# Mutating a minibinder against a Burkholderiaceae beta-helix protein

A tyrosine on one of the target's strands does double duty: its backbone pairs with a strand of the starting binder, while nonpolar binder side chains gather around it. The target is a right-handed parallel beta-helix repeat-containing protein from Burkholderiaceae, possibly a single domain of it.

Target sequence: MVLDTSFGVKGDGTTNDRKALQAAIDGSVGQILLITGKSRIDMAGLDLRNKSHIRFADGASIKLLSYNAEVYQMIRVWDVDGVVIENAYIDGSKELNSSKTGEWGMGISINGATNLTIDGATTINCWGDGIYLDNSCSGSNAYSKNITINNHHAIGCRRQGMSVGSVSGLTLNSPIWENIGGTAPGAGIDFEPDNNQTVLENIKINSPTSKNCAGPGIQIWLSSFPSNVKKTVNIAITNHVDQGSKVAAFSVQALPSGSNCTGAITSTNPVWGRSLSSAYIFADWDPSGPKVTVTNPK

Starting minibinder: MEEIMKIKMPFKNPEIGDKVYEKLEKVFKEKGMDATLIPNKKDGKVNEIIILVNIDSESVEEVFDIFLEIIRSV

Predicted starting complex, target first:
């Protein structure tokens, strides 16, 4: 285990620690890097490496300094394998952004990553999403694969608690997405591929809570997903609890007819009856597309 | 407090909205479903269907089974 202070990280709540934290990440590969203090960083963000293992001590955090931007990623998990992130506390400082526009400030950005584990991460007040998950942005379009995220808590992020544009093998256990809003869609989690070079395969969401989201608690929106190549969508959601999401607890929409998509989307044992608006929205879905099933709703 | 589950089905194509509503109304009547169907119309065509069902109803899962099957049939 290596302390971040060994690389000159101050963790004093005021010093810009970005360069020192990046040096700590680079110099600690093969060991656990312990984040010990309350660090501030600028929008250049931090790149994780193959086999990076980052652990936050209790009360440790990384928070953005004041900024004026439409786009950032505080932590990048880009084109790397075998990363572990434990107990992260990531604050996107939305109250300190002087921009009036934009929506792509991400807490943790996952692009083309394989065999990733995130345990107990809190991502708050991001200009966009708490967690963003998609293909490699290096031009290869390599899928992110084998992603496990346990006990993620997203609070007060403007666009989503989490976004999924593409993945093959995703397990989410006990995520909480709360008080999401400020820019559309405002979802707890949004499955919304941006292009047809993406996949949504073998996705399991266990015991998610969506609370006070301005949009849907869980959204599936597949307007850009279809291609000339057959795709199979597999998303299984169990024990979803929604509490007061404004648009719906669960929304499944926008898969055009003739989509060339198959598979299944299931929600089992959801508790939606305490939603303040719709429990469920279903619209504009290819009749031959993935079969949507809801079992034992309450 | 009575808890009502609200299901919302907007339709971009109002001809599909009319067909779905017609089938839903027929099946719900035939089965005596403990649920309310509300057609919202634009220009005389169904552009949205709302289903209201008491969460404590024994019919809740069957409501989901019926409307999801009807959607796939059109």
């Amino acid at each position: 285990m290596v302390l971040d202070t060994s690389f000159g990280v101050k963790g004093d709540g005021t010093t810009n620690d970005r360069k020192a934290l990046q040096a700590a990440i680079d110099g600690s590969v093969g060991q656990i890097l312990l984040i010990t203090g309350k660090s501030r960083i600028d929008m250049a963000g931090l790149d994780l490496r193959n086999k990076s293992h980052i652990r936050f001590a209790d009360g440790a955090s990384i928070k953005l300094l004041s900024y004026n931007a439409e786009v950032y990623q505080m932590i990048r998990v880009w084109d790397v394998d075998g990363v572990v992130i434990e107990n992260a506390y990531i604050d996107g400082s939305k109250e300190l952004n002087s921009s009036k526009t934009g929506e792509w400030g991400m807490g943790i950005s996952i692009n083309g990553a394989t065999n990733l584990t995130i345990d107990g991460a809190t991502t708050i007040n991001c200009w966009g999403d708490g967690i963003y998950l998609d293909n490699s942005c290096s031009g290869s379009n390599a899928y992110s694969k084998n992603i496990t995220i346990n006990n993620h808590h997203a609070i007060g992020c403007r666009r989503q608690g989490m976004s999924v544009g593409s993945v093959s093998g995703l397990t989410l256990n006990s995520p909480i997405w709360e008080n999401i809003g400020g820019t559309a869609p405002g979802a707890g989690i949004d499955f919304e591929p941006d292009n047809n070079q993406t996949v949504l395969e073998n996705i399991k969401i266990n015991s998610p809570t969506s609370k006070n989201c301005a949009g849907p608690g869980i959204q599936i929106w597949l307007s850009s997903f279809p291609s000339n190549v057959k795709k199979t969508v597999n998303i299984a959601i169990t024990n979803h609890v929604d509490q007061g999401s404004k648009v719906a607890a669960f929304s499944v929409q926008a898969l055009p007819s003739g989509s060339n998509c198959t598979g299944a989307i299931t929600s089992t044992n959801p508790v939606w009856g305490r939603s303040l608006s719709s429990a469920y929205i279903f619209a504009d879905w290819d009749p031959s597309g993935p079969k949507v099933t809801v079992t034992n709703p309450k | 407090m009575e808890e009502i589950m609200k299901i919302k089905m907007p339709f971009k194509n109002p001809e599909i909205g009319d067909k779905v509503y017609e089938k839903l109304e027929k099946v719900f009547k035939e089965k005596g479903m403990d649920a309310t169907l509300i057609p919202n119309k634009k220009d005389g065509k169904v552009n949205e269907i709302i289903i209201l069902v008491n969460i404590d109803s024994e019919s809740v899962e069957e409501v989901f089974d019926i409307f999801l099957e009807i959607i796939r049939s059109v």

That tyrosine is Y280. The binder meets it and its neighbors mainly through its first strand and second helix. Binder positions run from 1 to 74, and all higher numbers here belong to the target. Every structure and effect on binding below is computed, not measured.

## I to P at position 55

In the starting design, our initial running best, loop residue I55 rests against the target's K298. Proline here is predicted to weaken binding sharply. The mutant has no reliable docked structure, though proline's rigid backbone may distort the loop.

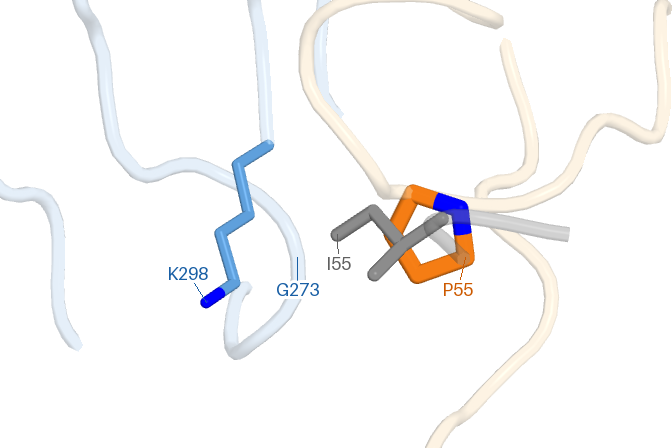
I to P at position 55, overlaid on the earlier pose, with the old side chain gray, the new one orange and target G273 and K298 blue. Only one of the repeated predictions is pictured each time, with dashes for its possible hydrogen bonds; only those that persist from model to model count as bonds in the text.

## I to W at positions 55 and 71

I55 touches the target's K298, and I71, on the helix, touches F282. Two tryptophans are predicted to be very damaging. The binder cannot be placed with confidence, and either large ring might be too bulky.

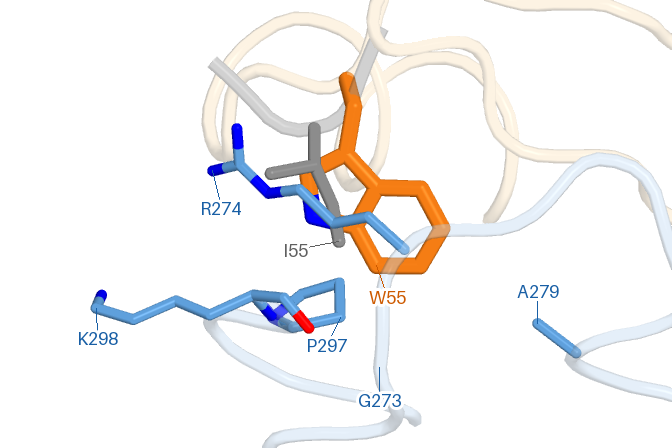
I to W at position 55, near target R274, P297 and K298.

## P to N at position 10, L to Y at position 68

Strand residue P10 lies against target I281 and A283, while helix residue L68 meets F282 and V292. This mutant is predicted to destabilize the complex greatly.

N10 only grazes the target. Y68 contacts K291 and V292 and hydrogen-bonds to the backbone of P290 and K291, but binder K6 loses its bond to Y280, and R72 those to G289 and P290. The new bonds may not repay these losses.

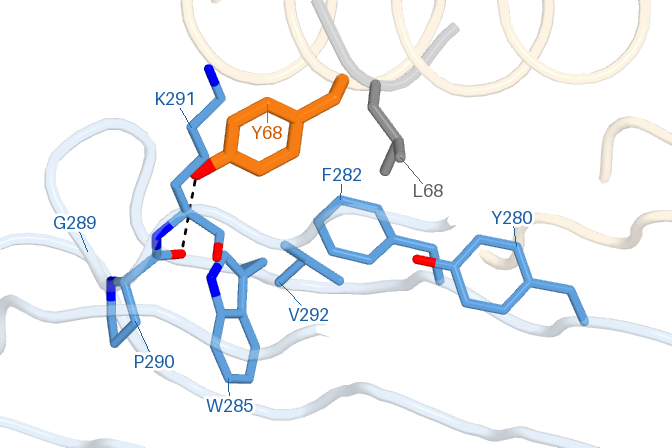
L to Y at position 68, with target F282, P290, K291 and V292.

## K to Q at position 12, E to L at position 61

Loop residue K12 touches target D284. On the helix, E61 contacts T295 and P297 and hydrogen-bonds to the N296 backbone. Replacing both is predicted to weaken binding severely. No trustworthy pose emerges, but leucine's side chain cannot hydrogen-bond, and glutamine removes a positive charge beside an aspartate. Either could matter.

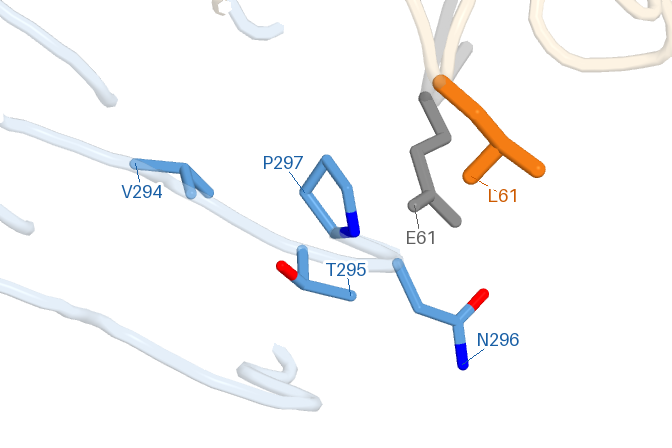
E to L at position 61, beside target V294 through P297.

## P to K at position 10, I to V at position 55

P10 sits on target I281 and A283, and I55 on K298. These mutations are predicted to be highly damaging. With the binder's placement uncertain, contacts cannot say whether losing proline's rigidity or shortening the isoleucine is responsible.

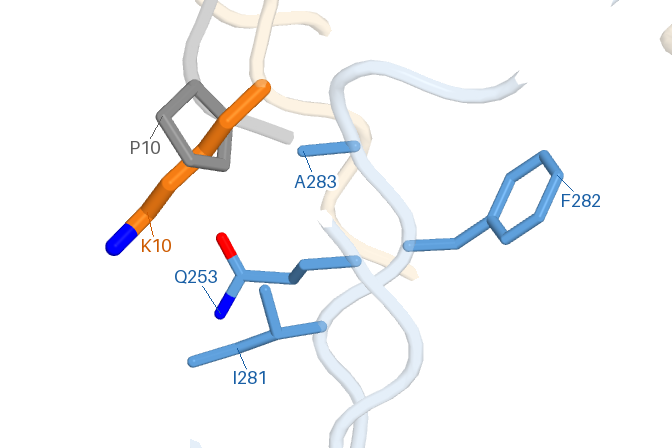
P to K at position 10, near target Q253, I281 and A283.

## F to Y at position 67, L to I at position 68

On the helix, F67 contacts target Y280, and L68 contacts F282 and V292. The pair of mutations is predicted to weaken binding.

Y67 now meets F282, while I68 and R72 meet P287. R72 loses its bonds to G289 and P290, and E61 leaves P297. So many changed partners suggest that the helix shifts to a less favorable position.

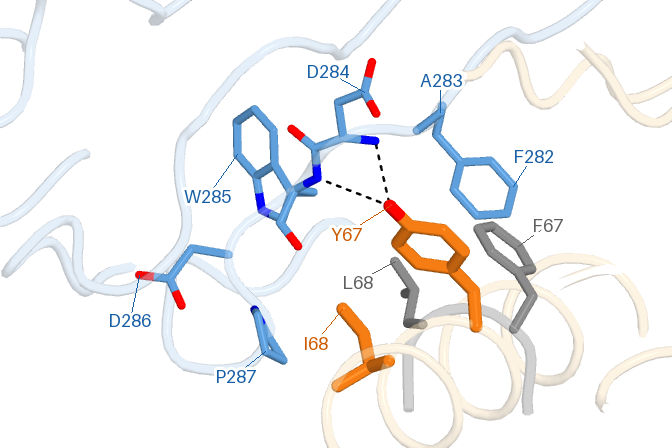
F to Y at position 67 and L to I at position 68, with the old binder overlaid on the new pose near target F282 through P287.

## I to K at position 4, K to E at position 6

In the strand, I4 just brushes target G273, while K6 touches S278 and pairs with the backbone of A279 and Y280. The mutant is predicted to destabilize the complex substantially. E6 keeps the same contacts and K4 finds no steady partner, so the contacts do not explain a loss this large.

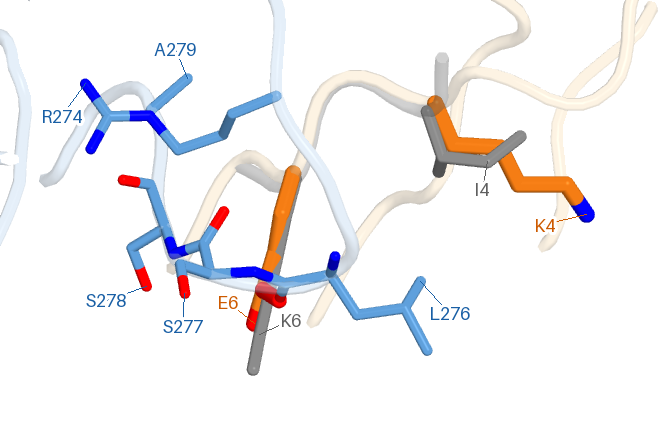
I to K at position 4 and K to E at position 6, near target R274, S278 and A279.

## K to E at position 8, L to T at position 68

K8 pairs with the backbone of target Y280 and F282 and leans on I281. L68 touches F282 and V292. This combination is predicted to strengthen binding, and it becomes the running best.

E8 keeps the strand pairing and adds a hydrogen bond to S278, whereas T68 hardly reaches K291 and V292. The new bond is a plausible source of the gain, but neither mutation is tested alone.

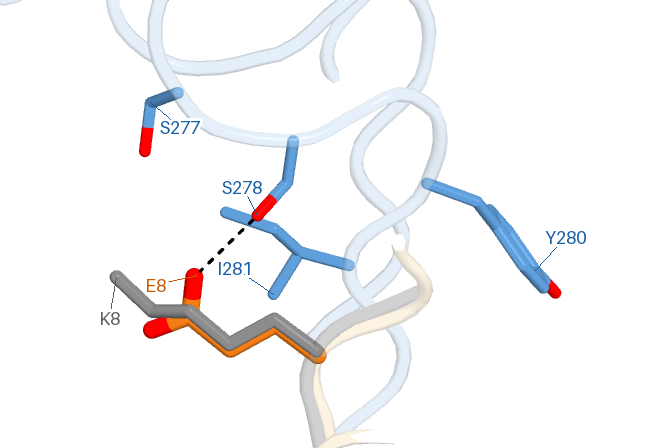
K to E at position 8, with target S278, Y280 and I281.

## E to F at position 8

E8 bonds to target S278 as well as to the Y280 and F282 backbone. Phenylalanine is predicted to be damaging. F8 preserves the pairing and rests on I281 but cannot bond to S278, suggesting that the polar contact is worth more here than nonpolar surface.

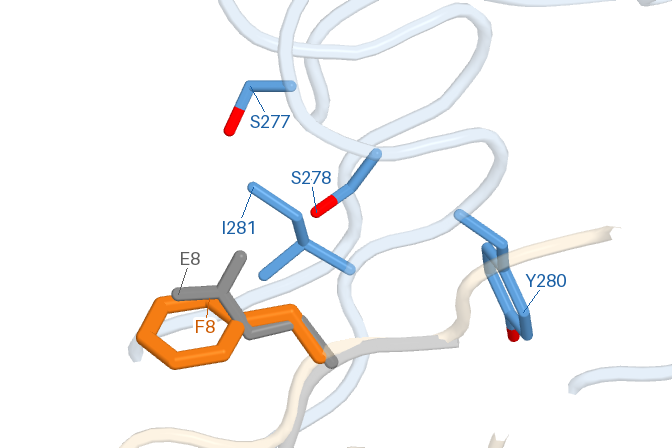
E to F at position 8, with target S278, Y280 and I281.

## M to I at position 5

In the running best, strand residue M5 nestles among target W272, A279, P297 and K298. Isoleucine is predicted to weaken binding drastically. No dependable pose results. Perhaps a side chain that branches near the backbone cannot fit where flexible methionine does.

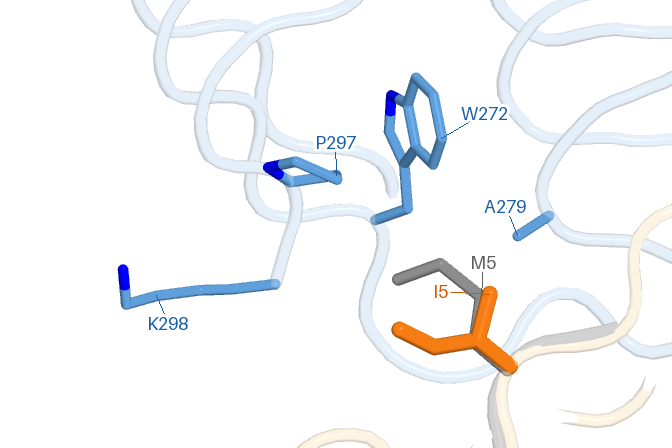
M to I at position 5, overlaid on the earlier pose among target W272, A279, P297 and K298.

## V to A at position 60

Helix residue V60 touches target P297. Trimming it to alanine is predicted to destabilize the complex severely. The docking is uncertain, but valine's two extra methyl groups may support either that contact or the binder's own fold.

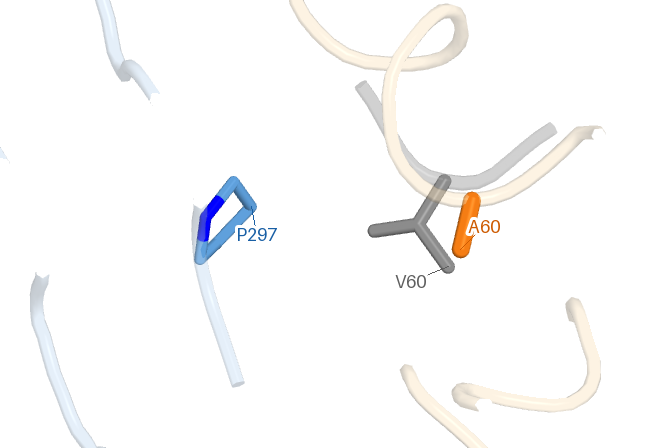
V to A at position 60, overlaid on the earlier pose beside target P297.

## F to Y at position 64

F64 reaches from the helix into a patch formed by target W272, Y280, V294 and P297. Tyrosine is predicted to weaken binding. Its partners are unchanged, so the contacts give no explanation, though burying a hydroxyl among them could be costly.

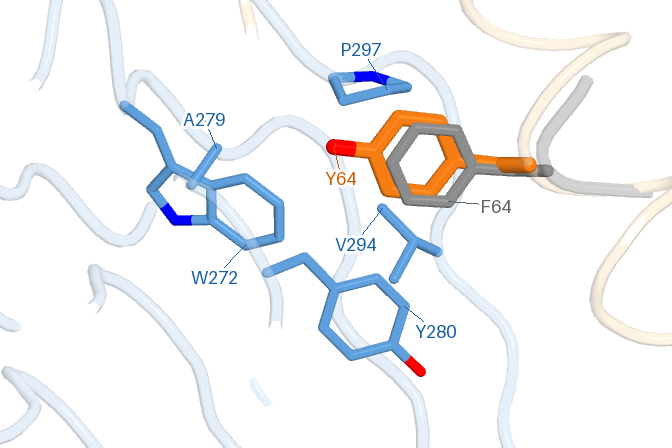
F to Y at position 64, among target W272, Y280, V294 and P297.

## F to W at position 64

The same phenylalanine, against target W272, Y280, V294 and P297, now becomes tryptophan. This mutation is predicted to be very damaging relative to the running best. The binder finds no convincing placement. Together with the tyrosine result, that suggests a space closely matched to phenylalanine.

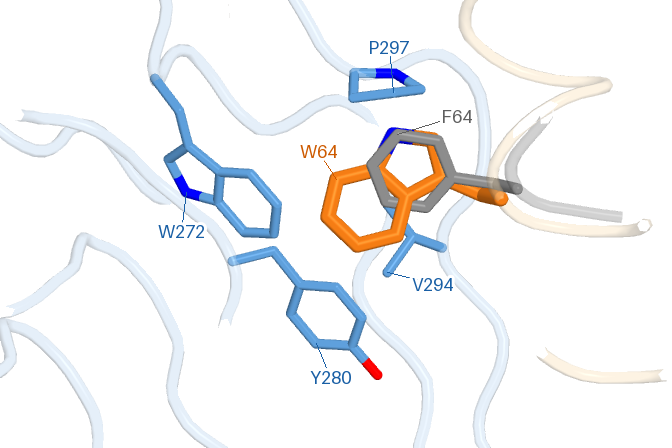
F to W at position 64, among target W272, Y280, V294 and P297.

## F to H at position 11, E to L at position 61

Loop residue F11 skims target D284, and E61 lies against T295. The mutant is predicted to weaken binding greatly, and its contacts cannot be read reliably. Both mutants carrying L61 fare badly, which casts suspicion on leucine, but each includes a second mutation.

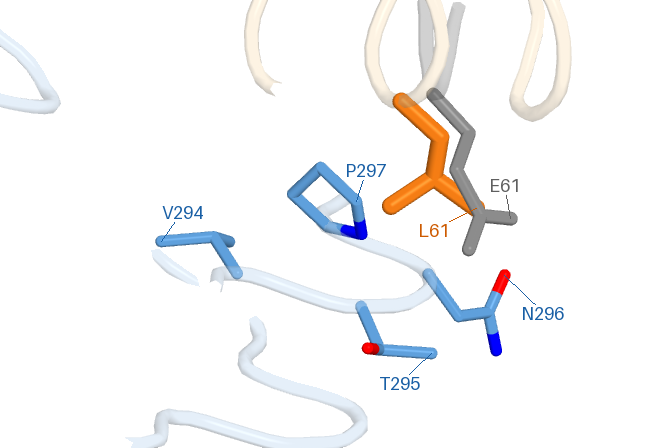
E to L at position 61, overlaid on the earlier pose beside target V294 through P297.

## I to Y at position 55, R to L at position 72

I55 contacts target K298. Helix residue R72 lies along K291 and bonds to the backbone of P287 and G289. Changing both is predicted to destabilize the complex.

Y55 touches W272, G273 and K298 and bonds to the R274 backbone, while L72 meets W285 and P287. Arginine's bonds disappear, as do M5's contact with K298 and K12's backbone bond to D284. These losses may outweigh the added packing.

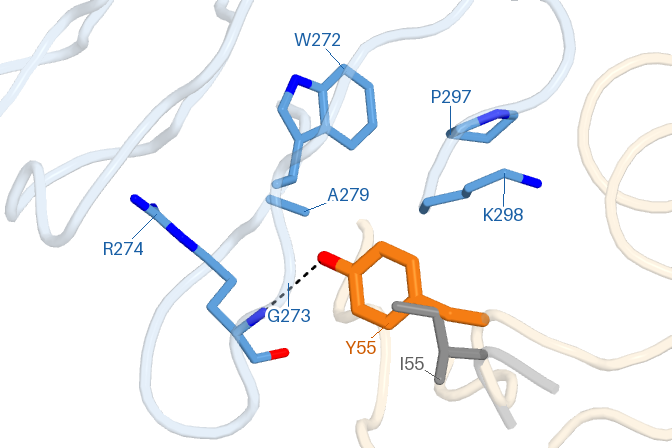
I to Y at position 55, near target W272, G273, R274 and K298.

## T to Q at position 68

T68 makes only glancing contact with target K291 and V292. Glutamine is predicted to be advantageous and joins E8 in the running best. Q68 settles against F282 and V292, probably because its longer side chain restores reach while its amide suits the nearby backbone.

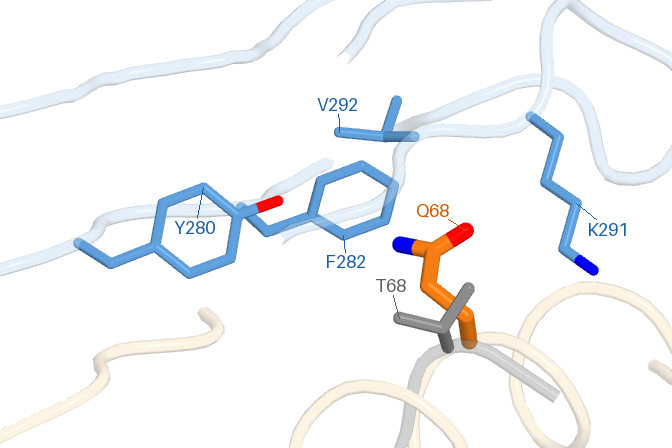
T to Q at position 68, with target F282, K291 and V292.

## E to Q at position 61, F to L at position 67

E61 touches target T295 and bonds to the N296 backbone, while F67 contacts Y280 and F282. This mutant is predicted to stabilize the complex, and both mutations are kept.

Q61 retains those contacts and adds a bond to the V294 backbone, plausibly because an amide can donate hydrogen bonds as well as accept them. L67 scarcely reaches the two aromatic residues. Elsewhere, Q68 gains K291 and M5 loses W272. Neither mutation can be credited separately.

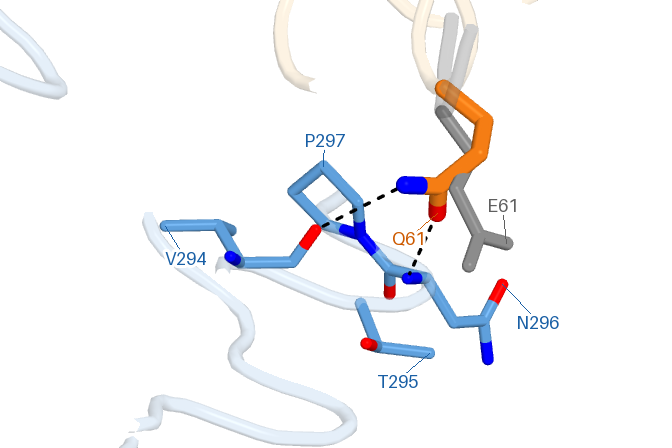
E to Q at position 61, beside target V294, T295 and N296.

## The resulting design: E8, Q61, L67 and Q68

Best design overall: MEEIMKIEMPFKNPEIGDKVYEKLEKVFKEKGMDATLIPNKKDGKVNEIIILVNIDSESVQEVFDILQEIIRSV

It carries K to E at position 8, E to Q at position 61, F to L at position 67 and L to Q at position 68. Together, these are predicted to strengthen binding greatly over the start, with a confidently modelled interface.

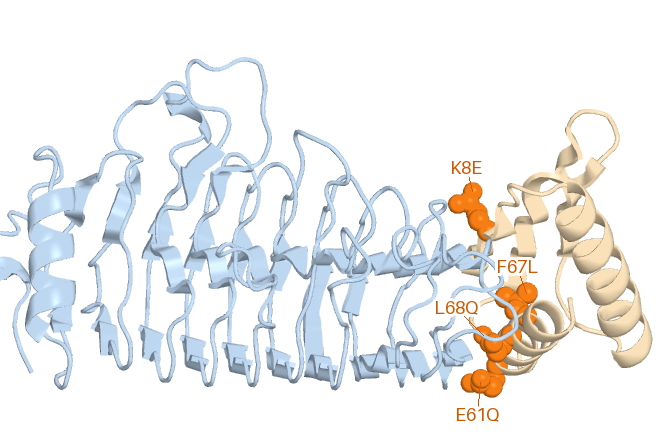
The final complex, with the target pale blue, the binder pale orange and the side chains that differ from the start as orange spheres.

## What this target wants

The predictions favor a binder strand that pairs with the backbone of target A279, Y280 and F282 through positions 6 and 8. At position 8, they prefer glutamate, which reaches S278, to phenylalanine. Nearby, binder E3 forms a salt bridge with R274, I7 covers Y280, and P10 rests on I281 and A283.

Around target P297, they favor closely fitted nonpolar side chains: methionine at 5 and phenylalanine at 64. Valine is preferred to alanine at 60, although it is not among the final contacts. Isoleucines at 55 and 71 remain against K298 and F282.

Along the helix, the favored design offers long polar side chains to the target's backbone: Q61 to V294 and N296, Q68 to V292, and R72 to G289.

The predictions argue against proline at 55, isoleucine at 5 and larger rings at 64. Leucine at 61 and replacements for P10 or R72 also look unfavorable, though that evidence comes only from paired mutations.